The target is a globin from Acidihalobacter. Its site spans several helices and the loops between them, mixing aromatic and aliphatic side chains with charged ones.

Target sequence: MRITAERIGLQAIRAIVHDFYANVRRDPVLGPRFETIIQDWPAHEAKLTHFWWGALGGPVYARYRYRVVDTHQLIDVESHEIERWLALFTDCLRARLPASEADEWLGRAHAMGGSLTQAVGCR

Starting sequence of the 63-residue minibinder: DEIFENEEFLANMTPDQREEFLNYLVDLVMKGEYEKVIRLLSKAPGKFKSAKEVFFYILFFAQ

The predicted pose of the binder on its target:
């Protein structure tokens, strides 16, 4: 039995991450936010490709390090931006993957983002 | 790493130590250890109140 990352494949993950960030950059809500912060898009995409590969069970193939940005910038992320992000991500997954694989990956994203909401009894 | 679970350390991190802590949290998120991330964040100063916020920090600010 193959792990989710290997069933989807690293190249498909890379392509989805690329398509997603292309859509983010064109988005009137998210684009300005990300352009302010991200300077090297290929490097950002490589880190997120590796992140999702690992989150889907794939064996580590790189040693990416994350840098702390100004705490003030962390305050500025709003709920509607997170919701917009999830909508764009869902669209990219559904456009490129069979429903079962898209749902597995989206389920992992929701587990990461939603576990606290479920813990406090939100619906 | 047991230093990242020490309450005095979590309350008094320098900027460099916060960066190491962030990378530890990223590793935990990748491993699916979300309850642990939540517990550690409750003991540390900062804006991260949940695994959801760490997750979106990675996605918004990963440099």

All structures and binding outcomes here are computed predictions, not measurements. Each mutant makes one swap in the incumbent, the best design so far, and is judged against it.

The first mutant puts aspartate in place of the binder's Ile38, a helix 3 residue that touches target Leu116. This is expected to help greatly, and the mutant becomes the incumbent. The aspartate has no lasting contact with the target, so the contacts do not explain the gain.

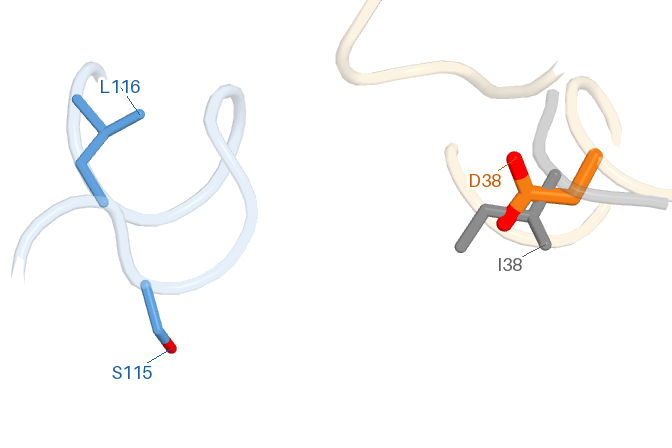
Aspartate (orange) in place of binder Ile38 (gray), with target Ser115 and Leu116 in blue. These views use one predicted model apiece and draw its polar contacts as dashes; the text goes by what most predictions agree on, which may be fewer bonds.

In helix 2, lysine goes in place of Leu22, which rests against target Tyr66 and Val68. The swap is predicted to be very harmful. Lysine keeps neither contact, and binder Glu19 loses its salt bridges to target Arg65 and Arg67. A positive charge probably suits neither the nonpolar patch nor the neighbouring arginines.

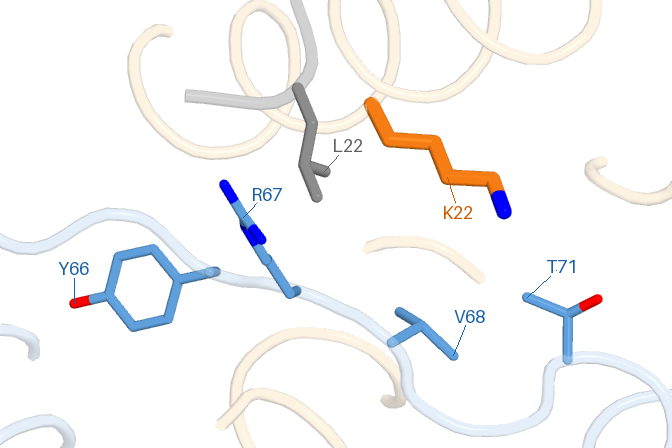
Lysine in place of binder Leu22, with target Tyr66, Arg67 and Val68.

Leucine in place of Val26 lengthens a helix 2 side chain that meets target Tyr66. It is expected to hurt. The contact survives, but binder Leu22 loses its own hold on that tyrosine, suggesting that the extra bulk displaces a neighbour.

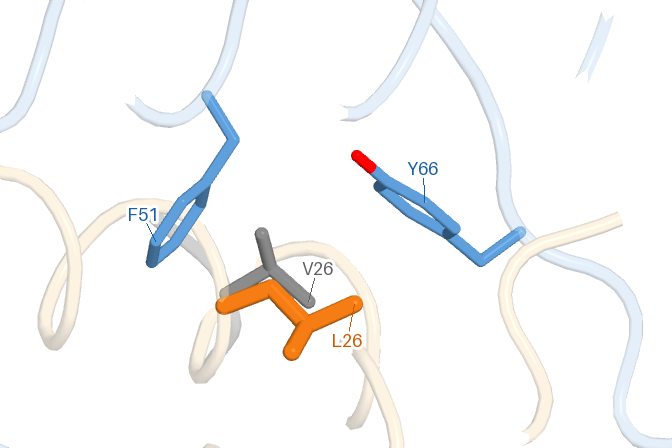
Leucine in place of binder Val26, with target Phe51 and Tyr66.

Methionine in place of Val26 offers the same target tyrosine a flexible, unbranched chain. The prediction is that it is harmful. Methionine reaches Tyr66, but binder Leu22 and Ile58 both come away from it. A compact valine may leave room for all of them to share the ring.

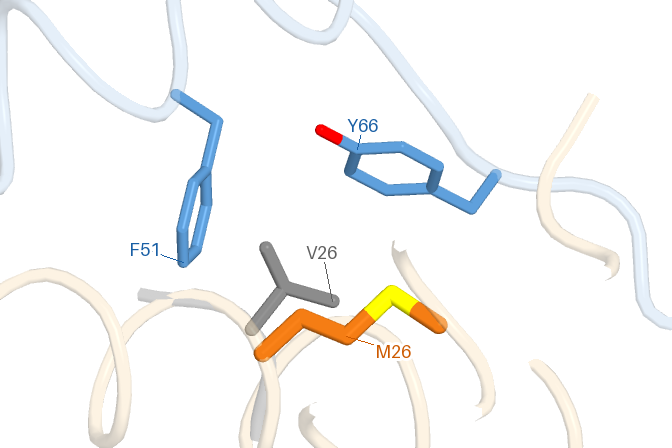
Methionine in place of binder Val26, with target Phe51 and Tyr66.

In helix 4, the next mutant has phenylalanine in place of Leu59, whose side chain touches target Trp85 while its backbone hydrogen-bonds to target Tyr21 and His44. This is expected to hurt. The ring keeps those interactions and adds target Leu48, Phe51 and Trp52, so contacts alone do not explain the result. It may be too rigid or bulky for the pocket.

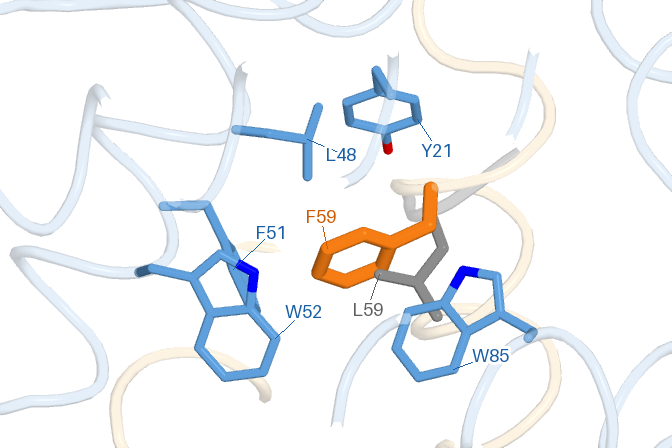
Phenylalanine in place of binder Leu59, with target Leu48, Phe51, Trp52 and Trp85.

Histidine in place of Phe55 changes a helix 4 ring that lies against target Phe51, Trp52, Met112 and Gly113. The swap is predicted to be harmful. Of those partners only Met112 remains, probably because a smaller, more polar ring fills this hydrophobic space poorly.

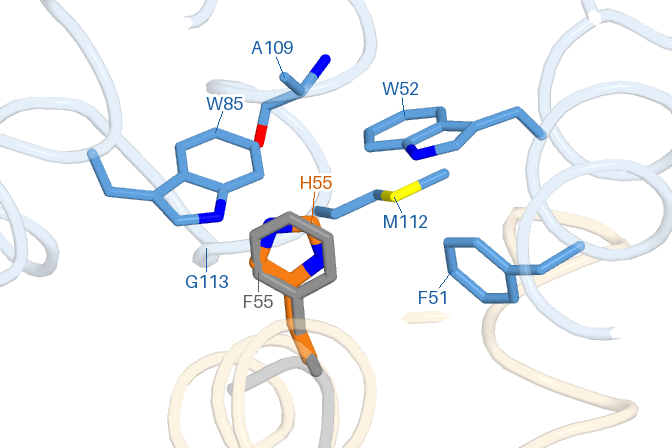
Histidine in place of binder Phe55, with target Phe51, Trp52, Met112 and Gly113.

Methionine goes in place of Leu59, the side chain resting on target Trp85. It is expected to help, and this mutant becomes the incumbent. Methionine keeps that contact and the backbone hydrogen bonds, and also reaches target Leu48, Phe51 and Trp52. Phenylalanine reaches the same residues, so the difference likely lies in fit: a slender, flexible chain can bend among the target's rings.

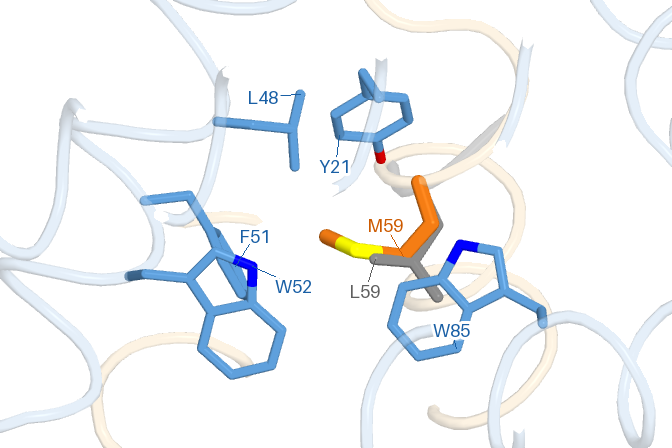
Methionine in place of binder Leu59, with target Leu48, Phe51, Trp52 and Trp85.

At the binder's C-terminus, arginine goes in place of Gln63, which hydrogen-bonds to the target backbone at Ile37, Gln39 and Asp40 and touches target Ile38 and His44. This is predicted to be harmful. Arginine gives up all of these, keeping a backbone bond to target Lys47 and leaning on target Val69. Glutamine's shorter amide seems better matched to that stretch of backbone.

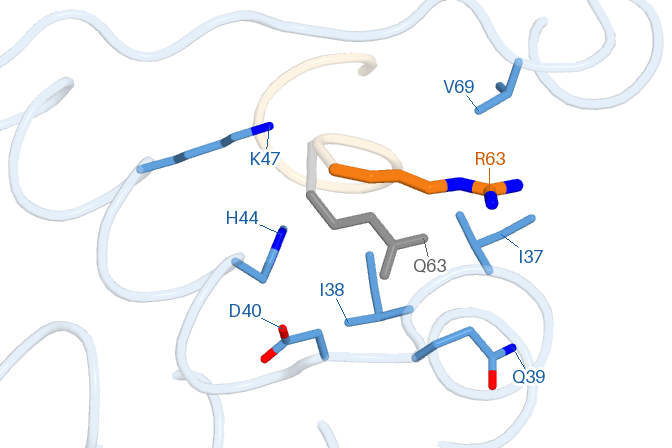
Arginine in place of binder Gln63, with target Ile37, Gln39, Asp40 and Val69.

Tyrosine in place of Phe60 adds a hydroxyl to a helix 4 ring set among target Leu30, Phe34, Val77 and Trp85. The swap is predicted to be harmless but no improvement, so the incumbent stands. Tyrosine hydrogen-bonds to target Glu81 and trades Leu30 and Val77 for target Ile75 and Ile82. The gains and losses plausibly cancel.

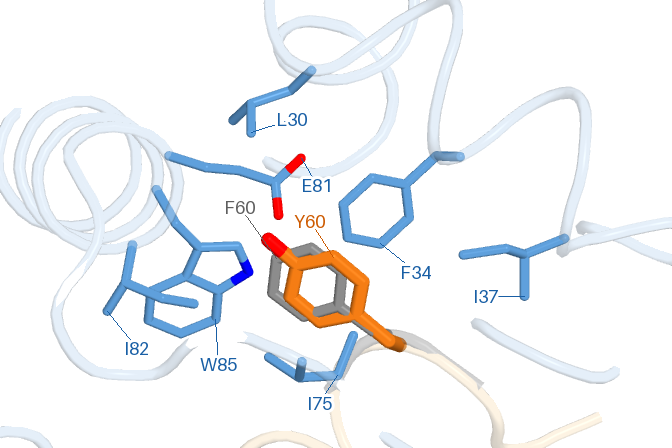
Tyrosine in place of binder Phe60, with target Leu30, Phe34, Glu81 and Trp85.

Back in helix 2, isoleucine goes in place of Val29, which touches target Phe51 and Met112. It is expected to make little difference and is not kept. Isoleucine meets the same residues, and its extra carbon apparently adds little useful packing.

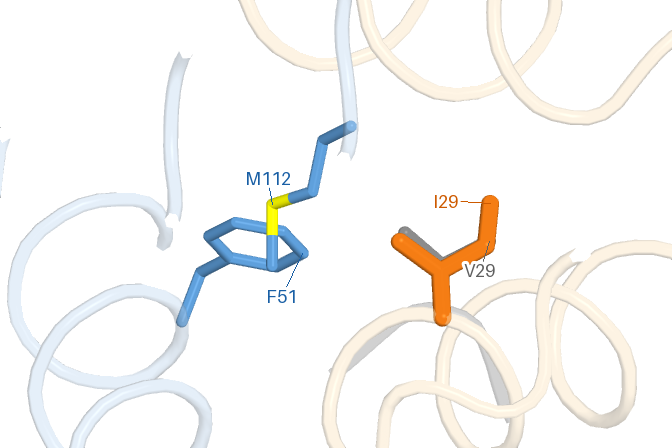
Isoleucine in place of binder Val29, with target Phe51 and Met112.

Leucine in place of Ala62 enlarges a residue in the binder's tail that touches target Tyr66 and makes a backbone hydrogen bond to target His44. The swap is expected to hurt. Leucine adds target Leu48, but binder Ile58 loses both Leu48 and Tyr66, and binder Leu22 also leaves the tyrosine. Crowding is the likely cause.

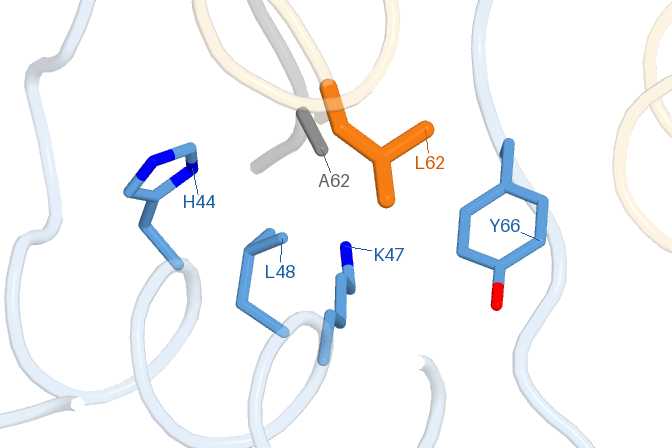
Leucine in place of binder Ala62, with target His44, Leu48 and Tyr66.

Alanine in place of Lys52 trims a charged helix 4 residue that touches target Gly113. It is predicted to be harmful. Alanine still touches the glycine, while elsewhere binder Ile58 parts from target Leu48 and binder Gln63 from target His44. The local contacts leave the result unexplained.

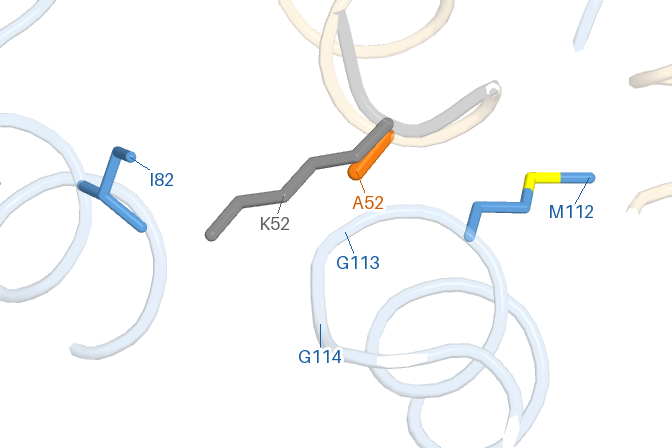
Alanine in place of binder Lys52, with target Ile82, Met112 and Gly113.

Isoleucine in place of Leu22 moves the branch point of the side chain lying on target Tyr66 and Val68. This is expected to hurt. Isoleucine holds only Val68. Taken with the lysine mutant, this suggests that the position needs leucine's shape as well as its hydrophobicity.

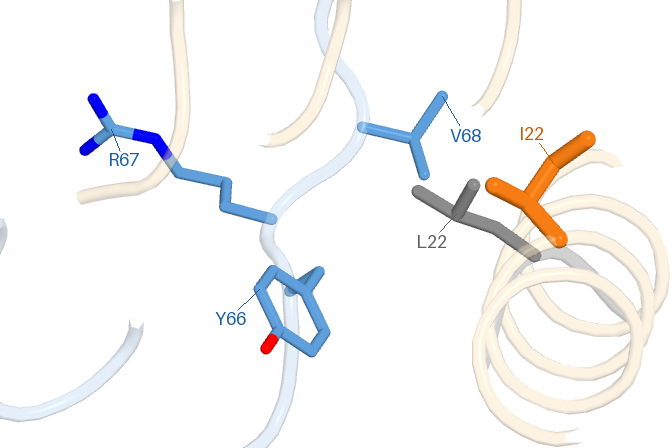
Isoleucine in place of binder Leu22, with target Tyr66, Arg67 and Val68.

Another mutant has leucine in place of Val29, against target Phe51 and Met112. The swap is predicted to be helpful and joins the incumbent. Its partners are unchanged, though binder Lys47 now touches target Ile75 and binder Lys52 touches target Ile82. Leucine branches farther from the backbone than valine or isoleucine, which may improve the fit or steady the helix.

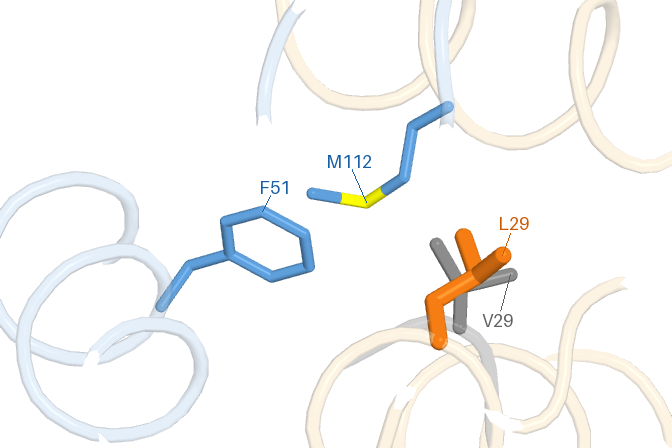
Leucine in place of binder Val29, with target Phe51 and Met112.

In helix 3, leucine goes in place of Tyr34, which rests on target Ala111 and Met112. Predicted to be harmless but no better, it is not carried forward. Both contacts persist, so the ring and its hydroxyl appear dispensable.

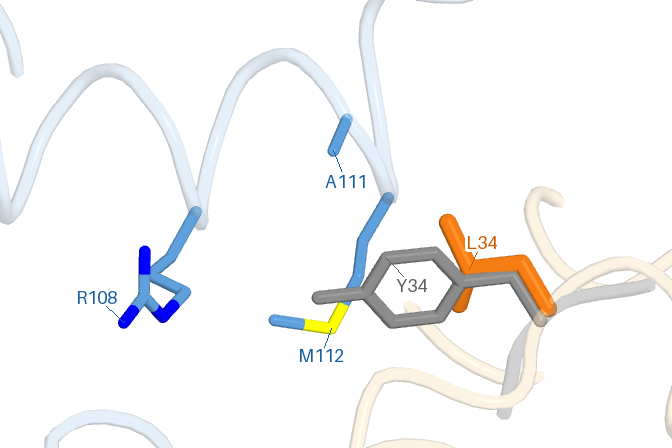
Leucine in place of binder Tyr34, with target Arg108, Ala111 and Met112.

Glutamine goes in place of Phe55, which in this incumbent touches target Phe51, Trp52, Trp85, Met112 and Gly113. It is expected to hurt badly. Glutamine retains only Trp85 and Met112, and binder Met59 loses target Leu48 and Phe51. As with histidine, a polar side chain seems unable to stand in for the hydrophobic ring.

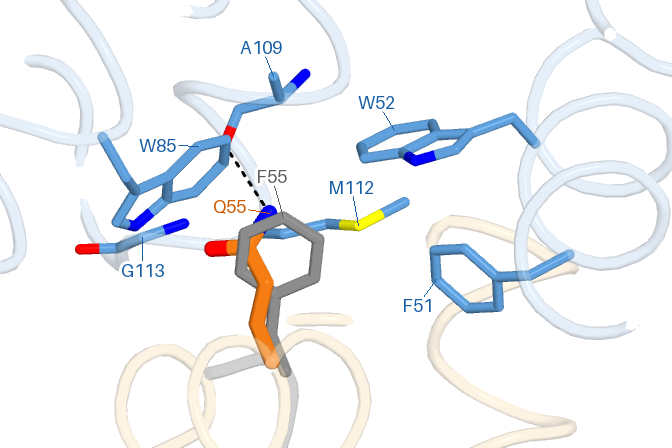
Glutamine in place of binder Phe55, with target Phe51, Trp52, Trp85 and Met112.

Tryptophan in place of Leu29 brings a double ring to the spot beside target Phe51 and Met112. The swap is predicted to be harmful. Both contacts remain, but others shift, and binder Glu19 loses its salt bridge to target Arg67. The ring may be large enough to alter how the binder sits.

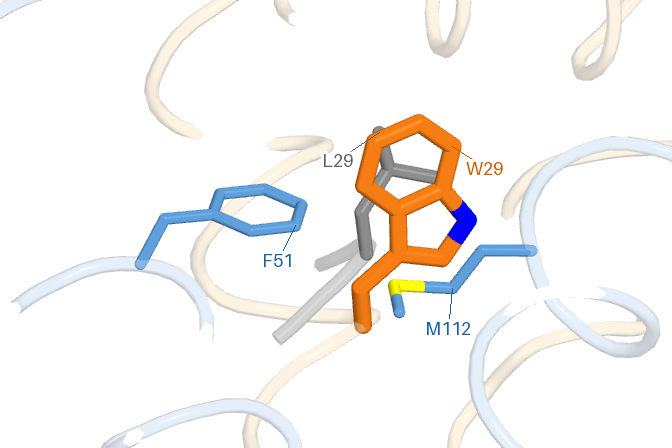
Tryptophan in place of binder Leu29, with target Phe51 and Met112.

The best design carries aspartate in place of Ile38, methionine in place of Leu59 and leucine in place of Val29. It is predicted to be far better than the start, and its interface is modelled with confidence.

Final sequence: DEIFENEEFLANMTPDQREEFLNYLVDLLMKGEYEKVDRLLSKAPGKFKSAKEVFFYIMFFAQ

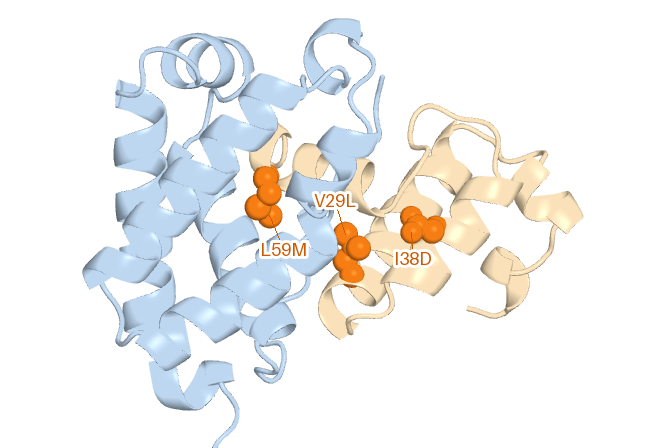
The final complex, with the target pale blue, the binder pale orange and the side chains that differ from the start as orange spheres.

The predictions favor a binder whose helix 4 presents a hydrophobic face to target Phe51, Trp52 and Trp85. That means phenylalanine at binder position 55, flexible methionine at 59 and either phenylalanine or tyrosine at 60. Helix 2 covers target Tyr66, Val68, Phe51 and Met112, and does best with leucine at 22, compact valine at 26 and leucine at 29.

Polar contacts complete the modelled interface. Binder Glu19 and Glu20 pair with target Arg67 and Arg65, while binder Asn23, Tyr57 and Gln63 hydrogen-bond to the target backbone, although of these only Gln63 is tested by a swap. Elsewhere on the binder, the predictions prefer a small alanine at 62 and accept tyrosine or leucine at 34. They also favor lysine over alanine at 52 and, strongly, aspartate over isoleucine at 38, for reasons the contacts do not reveal.

They disfavor polar side chains at binder position 55, lysine or isoleucine at 22, arginine at 63, extra bulk at 26 or 62, and large rings at 29 or 59. On this target, a side chain's shape appears to matter more than how many residues it touches.